# Substitutions in a nanobody against a Spiroplasma cellobiose-specific IIA component

The starting design was a 121-residue nanobody (VHH) set against a largely helical face of its target, the PTS system cellobiose-specific IIA component from Spiroplasma. All structures and binding effects described here were computed, and none was measured.

Target sequence: MNEKIINVSMELIATSGNAKSLGLSAINMAKEGDFEKSKETLKEAKLELNKVHKIHAELISDEAGGEKLDISLLFIHSQDHLTSAIIILDLAEHLINLYSLNN

Starting nanobody sequence: QVQLVESGGGLVQAGGSLRLSCAASGFTGSILAWHWYRQAPGKEREWVAAIYSSTGSTHYADSVKGRFTISRDNAKNTVYLQMNSLKPEDTAVYYCNVLIQEDDDTAEEYWGQGTQVTVSA

A model of the two together, with the target as the first chain:
């Protein structure tokens, strides 16, 4: 269990960071006027973040089967990265829309 | 039917290098991302590296950063993992993972069968 939580936490951090990076790139593409590439990049970011869905489903299934999760500071920290990525991608869509309206 | 074939694994001494490859076939959608994972005996699978189609950006786990390089050849639908300065703790079965867009709102992951990398002291 401890190794599983460490590995899950590291994957959450990595996937969230990668998705956030794609979202920030999409904003910059819209800022530079490349709205088609911006929309494609944001879509890729959201689809990459869907890998988290599989991780959460596995954890829920394990807990429903009676397994106790050993919550750590690393796991809590990984949730911060996930939340940050979700917020960034939501805001990125609005920022991209604003850039398209001003051009 | 989507197939992933990893190759390039083997036995190497510590400090050595290996280059893994993974070729995808049998898909109709667009490749969004490539990932490499590894799993040592008795351990959980861990993420190693990623490369994204839209930006070409690369990302690495801290444990391999500076030693491993992910790259791709879009014409061959192939991803590579150049592994330098190998350590015994890099010993694992290495799996490629590809994220393929099914339609505008969905993508699916596909996994290879793995290739063994063994690093001797």
């Amino acid at each position: 269990m401890n190794e599983k939580i460490i590995n899950v936490s590291m994957e959450l951090i990595a996937t969230s960071g990668n998705a956030k990076s794609l979202g920030l790139s999409a904003i910059n593409m819209a800022k530079e006027g490349d709205f088609e590439k911006s929309k494609e990049t944001l879509k890729e970011a959201k689809l990459e973040l869907n890998k988290v869905h599989k991780i959460h489903a596995e954890l829920i299934s394990d807990e429903a089967g009676g397994e106790k999760l050993d919550i750590s500071l690393l796991f809590i920290h990984s949730q911060d990265h996930l939340t940050s990525a979700i917020i960034i991608l939501d805001l990125a869509e609005h920022l991209i829309n604003l850039y398209s309206l001003n051009n | 039917q989507v197939q992933l074939v990893e190759s390039g694994g083997g036995l190497v001494q510590a400090g050595g290098s290996l280059r893994l490859s993974c070729a995808a076939s049998g898909f109709t959608g667009s490749i969004l991302a490539w990932h490499w994972y590894r799993q040592a005996p008795g351990k959980e699978r861990e993420w190693v590296a990623a490369i994204y189609s839209s930006t070409g950006s690369t990302h690495y786990a801290d444990s391999v950063k500076g030693r491993f390089t992910i790259s791709r050849d879009n014409a061959k639908n192939t991803v590579y993992l150049q592994m330098n300065s190998l350590k015994p703790e890099d010993t694992a079965v290495y799996y490629c993972n590809v994220l393929i867009q099914e339609d505008d709102d969905t993508a699916e992951e596909y996994w290879g069968q793995g290739t063994q990398v063994t690093v001797s002291a």

Residues are numbered sequentially along each chain, without an antibody numbering scheme. Both chains have a Lys43, a Glu44 and an Asp62, so it pays to watch which is meant.

The nanobody used its framework as well as its three binding loops, the CDRs. Framework residues 43 to 45 lay near the target's N-terminus, Trp47 rested on target Ala14, and Tyr37 hydrogen-bonded to target Glu11 and Lys51. CDR1 met the target helix running through Glu44, Leu47, Glu48 and Lys51, while CDR2 spanned from that helix to target Asn18 and Leu22. In CDR3, Asp104 and Glu109 formed salt bridges with target Lys43 and Lys51, respectively. Each design below was made from, and compared with, the current lead, meaning the best design up to that point.

1. In terms of predicted binding, changing His35 to Asn in CDR1 was a large step backward from the starting design. The histidine had hydrogen-bonded to target Glu48 and lain against target Lys51, whereas the asparagine variant could not be placed reliably on the target. Asparagine can also form hydrogen bonds, but it is shorter and has no ring, so the loss may reflect poorer reach and packing. His35 stayed.

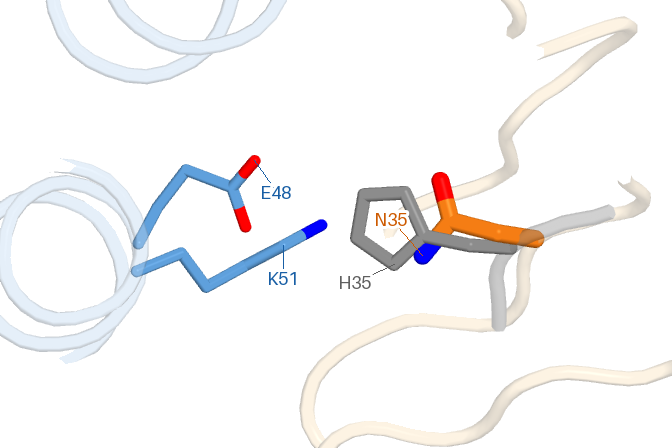
His35 to Asn beside target Glu48 and Lys51, with the old side chain in gray, the new one in orange and target residues in blue. In every panel, a dashed line is a polar contact in that particular model; the discussion ignores those that don't recur across predictions.

2. Change Tyr52 to His in CDR2, and what came out was a predicted decline in binding. The tyrosine had hydrogen-bonded to target Asn18 and Glu48 and made close contact with both, as well as with target Leu22 and Glu44. With histidine, no dependable binding arrangement emerged. Its smaller, more polar ring plausibly filled the space between these residues less well. The starting design remained the current lead.

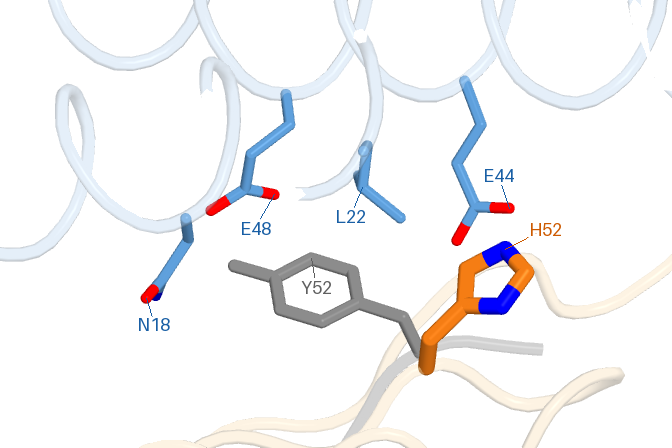
Tyr52 to His, overlaid on the earlier design's pose, with target Asn18, Leu22, Glu44 and Glu48.

3. Switching Ser53 to Arg in CDR2 left the nanobody a stronger predicted binder. Serine had reached target Glu44 through a backbone hydrogen bond, while arginine formed a salt bridge with it. The nanobody also shifted: binder Leu32 met target Glu48, binder Glu44 paired with target Lys4, and binder Trp47 gained a backbone hydrogen bond to target Asn7. Binder His35 lost its hydrogen bond to target Glu48, and the framework lost its packing against target Glu3. Placing a positive charge beside the glutamate probably helped, though the wider rearrangement may have contributed. This design became the current lead.

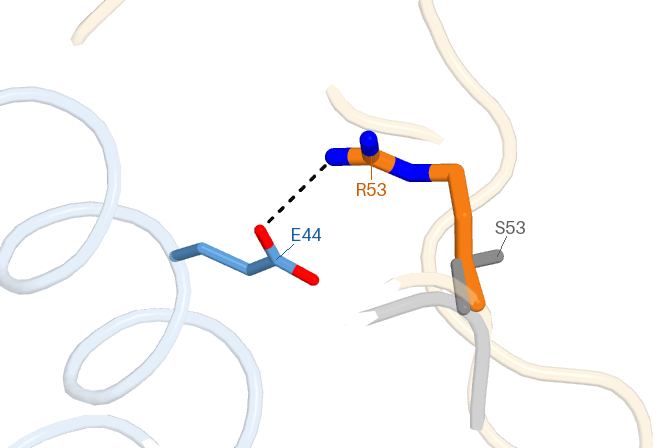
Ser53 to Arg beside target Glu44, with the old binder overlaid on the new pose.

4. Tyr52 to Phe in the binder gave what was, by prediction, likely a better binder than the current lead. In the shifted pose, tyrosine had hydrogen-bonded to target Thr15 and leaned on target Asn18. Phenylalanine gave up that bond but settled against target Ala14, Thr15, Asn18 and Glu48, and binder His35 gained a hydrogen bond to target Lys51. Removing the hydroxyl may have let the ring seat more closely without the cost of stripping water from a polar group. Phe52 was carried forward with Arg53.

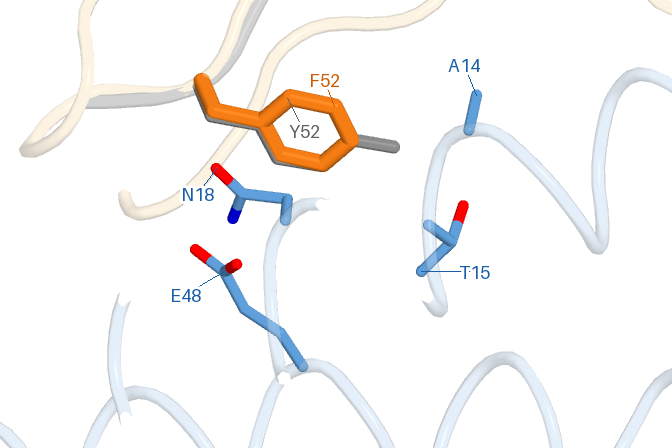
Tyr52 to Phe among target Ala14, Thr15, Asn18 and Glu48.

5. The bottom line on Glu109 to Gln in CDR3 was much poorer predicted binding. The glutamate had lain along target Lys51 and formed a salt bridge with it, and the variant had no trustworthy pose. Glutamine keeps nearly the same size and shape while removing the charge, which suggests that the negative charge was what mattered beside this lysine. Glu109 was retained.

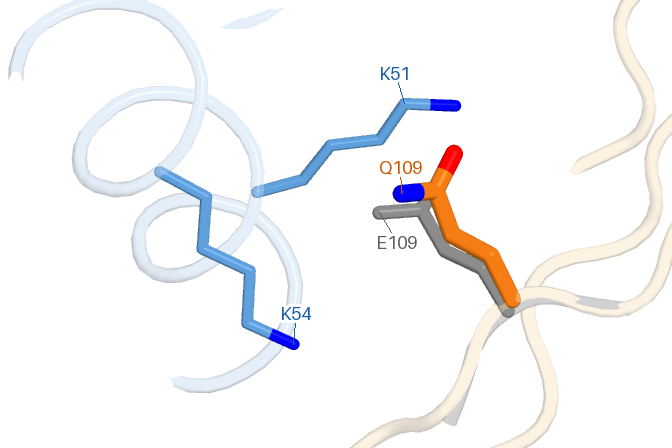
Glu109 to Gln, overlaid on the earlier design's pose, with target Lys51 and Lys54.

6. Introducing the substitution Leu32 to Ile into CDR1 sharply decreased the computed affinity. Leucine had touched target Glu44, Leu47 and Glu48, but isoleucine reached only the first of these. Binder His35 also lost its hydrogen bond to target Lys51, and binder Phe52 came away from target Ala14. The two side chains are isomers, but isoleucine branches nearer the backbone, a shape that apparently spread less well along this helix. The current lead kept Leu32.

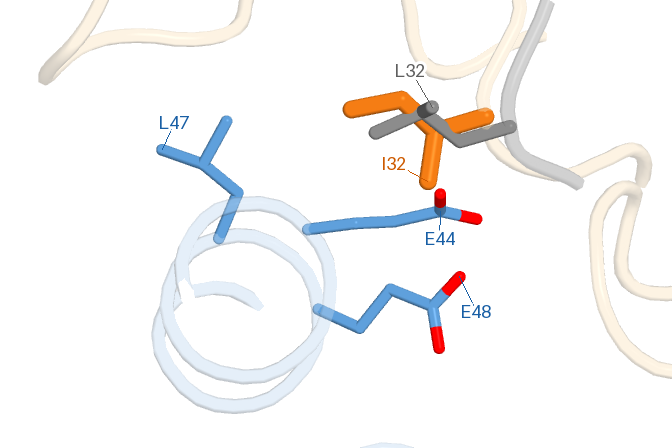
Leu32 to Ile with target Glu44, Leu47 and Glu48.

7. For modelled binding, Arg53 to Tyr in CDR2 was a major step back from the current lead. The substitution removed the charge that had paired with target Glu44, and the nanobody's placement became uncertain. A rigid, neutral ring was presumably a poor replacement for a flexible, positive side chain at this acidic spot. Arg53 stayed in place.

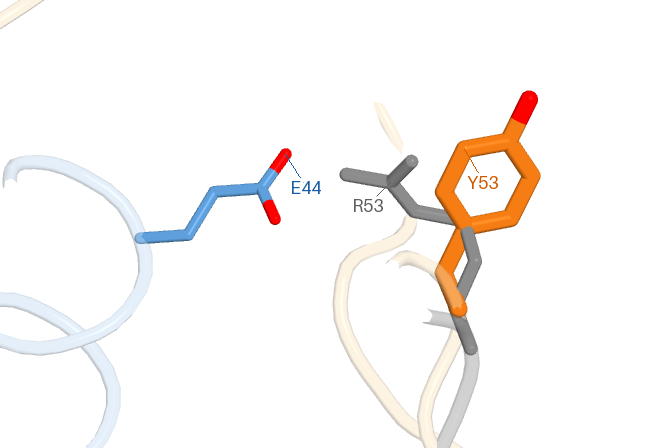
Arg53 to Tyr beside target Glu44.

8. Change His35 to Pro in CDR1, and the result was a steep decline in predicted binding. In the current lead, histidine both rested against target Lys51 and hydrogen-bonded to it. The proline variant yielded no convincing complex. Like asparagine, proline lacks the flat imidazole ring, and because it has no backbone NH it may also have disturbed the local strand. The substitution was dropped.

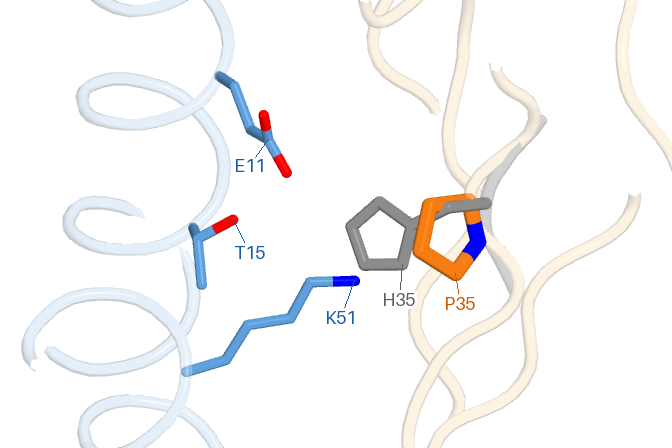
His35 to Pro, overlaid on the earlier design's pose, with target Glu11, Thr15 and Lys51.

9. Switching Ser54 to Thr in CDR2 made the nanobody a stronger binder in the prediction. Threonine preserved serine's hydrogen bond to target Glu44 and added contact with target Leu22, plausibly because its extra methyl group suited that nonpolar neighbor. Elsewhere, salt bridges appeared from binder Lys43 to target Glu3 and from binder Glu109 to target Lys54. Binder His35 lost its hydrogen bond to target Lys51, and binder Phe52 lost contact with target Thr15. This design, carrying Phe52, Arg53 and Thr54, became the current lead.

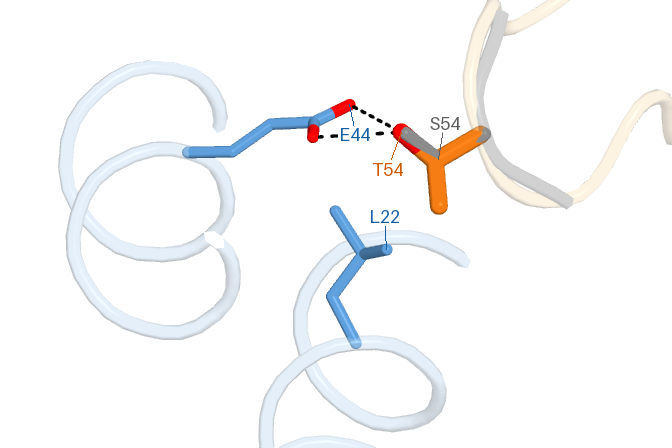
Ser54 to Thr with target Leu22 and Glu44.

10. Leu99 to Pro in CDR3 produced a design expected to bind far more poorly than the current lead. Leucine had sat against target Glu48, and with proline no reliable pose was found. Even a charged residue such as glutamate offers a hydrocarbon stretch for a leucine to cover. Proline probably could not cover it, and may have bent the base of the loop as well. Leu99 was kept.

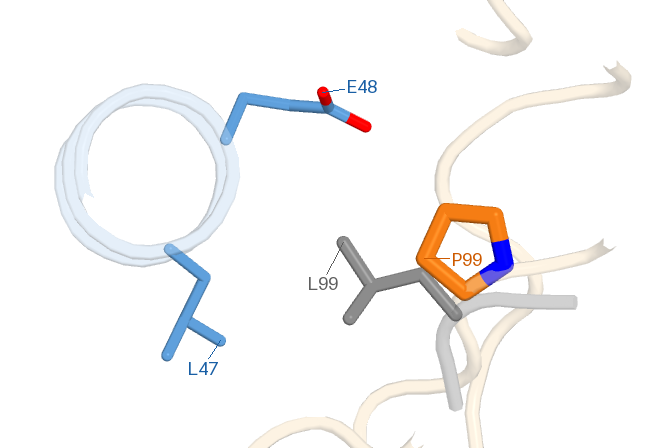
Leu99 to Pro with target Leu47 and Glu48.

11. The verdict on Ala33 to Gly in CDR1 was much poorer computed binding. Both residues only grazed target Glu48, so the direct contacts do not explain the drop. Farther away, binder Asp62 gained contact with target Met10, while the salt bridge from binder Lys43 to target Glu3 and a hydrogen bond from binder Asn97 to target Lys51 disappeared. Glycine may have loosened the backbone, though that is conjecture. Ala33 remained.

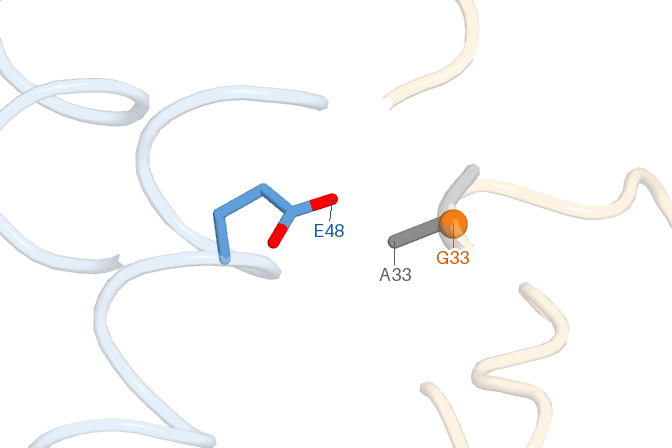
Ala33 to Gly near target Glu48.

12. Introducing Thr54 to Ala into CDR2 decreased the predicted affinity. Threonine had packed against target Leu22 and hydrogen-bonded to target Glu44, but alanine hardly reached either. Contact with target Glu48 passed from binder Phe52 to binder Leu32, and Phe52 regained target Thr15. Binder Lys43 lost its salt bridge, while binder Glu44 moved away from the similarly charged target Asp62. The result fits the idea that position 54 benefited from both a hydroxyl and some nonpolar bulk. Thr54 stayed.

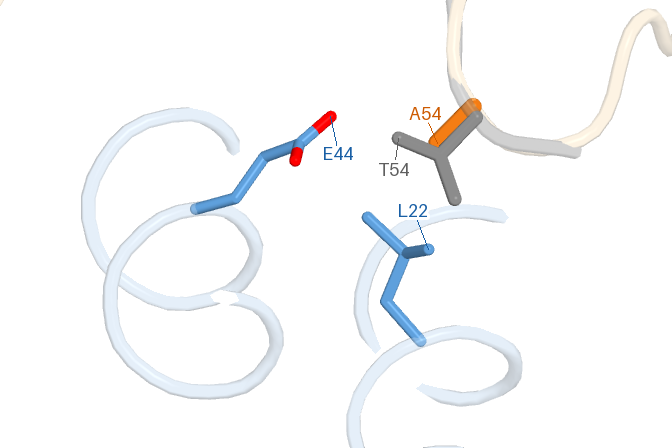
Thr54 to Ala with target Leu22 and Glu44.

13. In terms of computed binding, Asn97 to Asp in CDR3 was a step backward from the current lead. A hydrogen bond to target Lys51 became a salt bridge, and binder Glu44 no longer sat close to target Asp62. Both changes look favorable, so the contacts do not account for the outcome. One possibility is that a second negative charge, at a lysine already paired with binder Glu109, cost more to remove from water than it returned. Asn97 was retained.

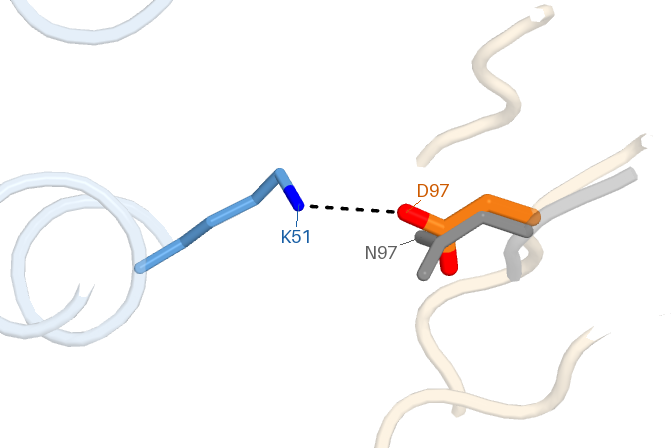
Asn97 to Asp beside target Lys51.

14. Change Phe52 to Met in CDR2, and what followed was a large fall in predicted binding. The phenyl ring had lain against target Ala14, Asn18 and Glu48, whereas the methionine variant could not be positioned with confidence. Methionine is also hydrophobic, but it is narrow and flexible, which suggests that this site favored a broad, rigid ring. The current lead was unchanged.

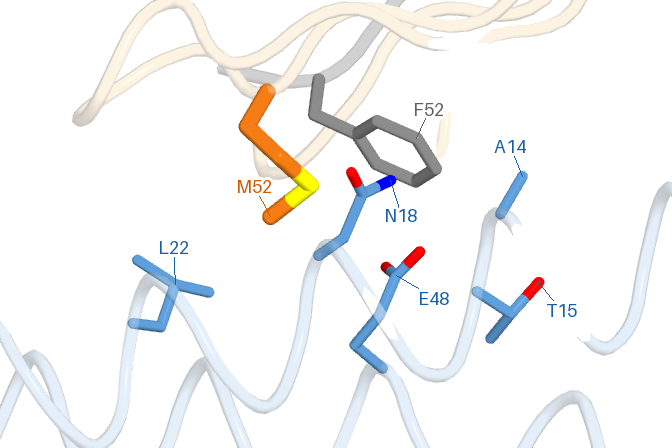
Phe52 to Met among target Ala14, Thr15, Asn18, Leu22 and Glu48.

15. Switching Asp105 to Met in CDR3 left the nanobody a much weaker predicted binder. Aspartate had only brushed target Lys43 and Leu47, and methionine brushed Leu47 alone. Binder Glu44 also moved away from target Asp62, so the contacts offer little explanation. The aspartate may have supported the loop's shape or supplied longer-range attraction to the target lysine. Asp105 was kept.

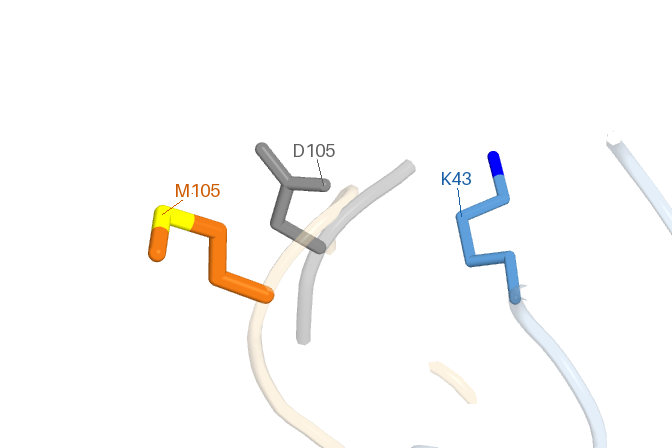
Asp105 to Met near target Lys43.

16. Phe52 to Tyr, which restored the original CDR2 residue, gave what was predicted to be a far poorer binder than the current lead. The pose shifted, and the ring traded target Ala14 for Leu22 while hydrogen-bonding to target Asn18 and Glu48. Binder His35 again bonded to target Glu48, and binder Lys43 packed against target Glu3. Binder Glu44 gained a backbone hydrogen bond to target Asn7 and moved clear of target Asp62 and Glu67, but lost its salt bridge to target Lys4. The hydroxyl seemed to draw the nanobody toward its starting arrangement, and the added hydrogen bonds did not make that arrangement preferable. Phe52 stayed.

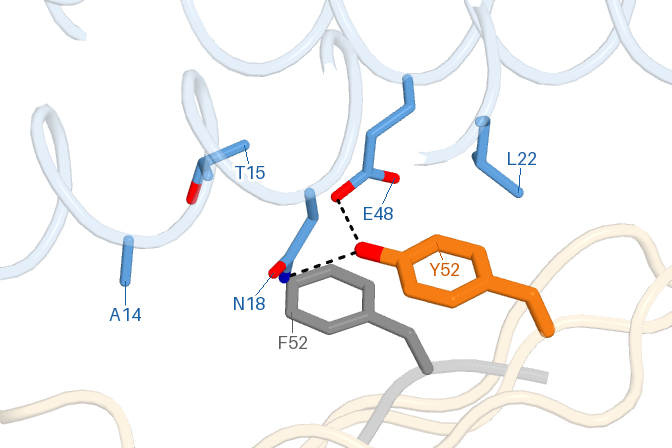
Phe52 to Tyr among target Ala14, Thr15, Asn18, Leu22 and Glu48.

The best design overall was design 9, which combined Tyr52 to Phe, Ser53 to Arg and Ser54 to Thr. It was predicted to bind far better than the starting design, and its interface was modelled with confidence.

Final nanobody sequence: QVQLVESGGGLVQAGGSLRLSCAASGFTGSILAWHWYRQAPGKEREWVAAIFRTTGSTHYADSVKGRFTISRDNAKNTVYLQMNSLKPEDTAVYYCNVLIQEDDDTAEEYWGQGTQVTVSA

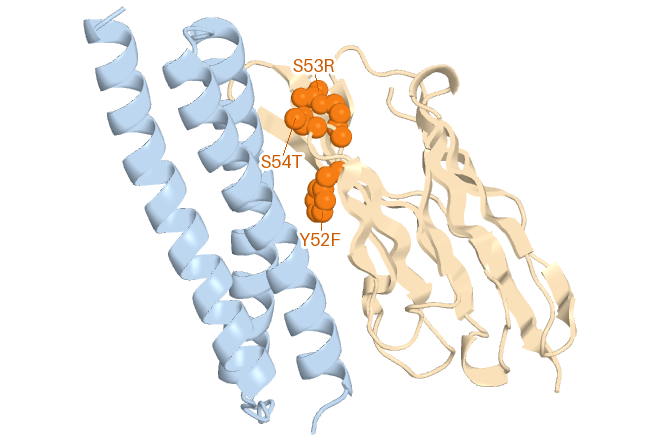
The whole final complex, with the target in pale blue, the binder in pale orange and the side chains that differ from the start as orange spheres.

Against this target, the predictions favor a CDR2 with a phenyl ring at position 52 lying on target Ala14, Asn18 and Glu48, an arginine at 53 pairing with target Glu44, and a threonine at 54 serving both that glutamate and target Leu22. Around target Lys51, they favor the ring of binder His35, a neutral amide at 97 and a negative charge at 109, which also reaches target Lys54. Binder leucines at 32 and 99 cover the helix surface at target Glu44, Leu47 and Glu48. Framework Tyr37 and Trp47 and CDR3 Asp104 also take part in the modelled interface, although no substitution tested them.

The predictions argue against tyrosine, histidine or methionine at binder position 52, against removing the charge at 53 or 109, and against adding a negative one at 97. They also disfavor proline at 35 or 99, asparagine at 35, isoleucine at 32 and alanine at 54. Even binder Ala33 and Asp105, which scarcely met the target, were preferred to the replacements tried, so light contact should not be read as freedom to substitute.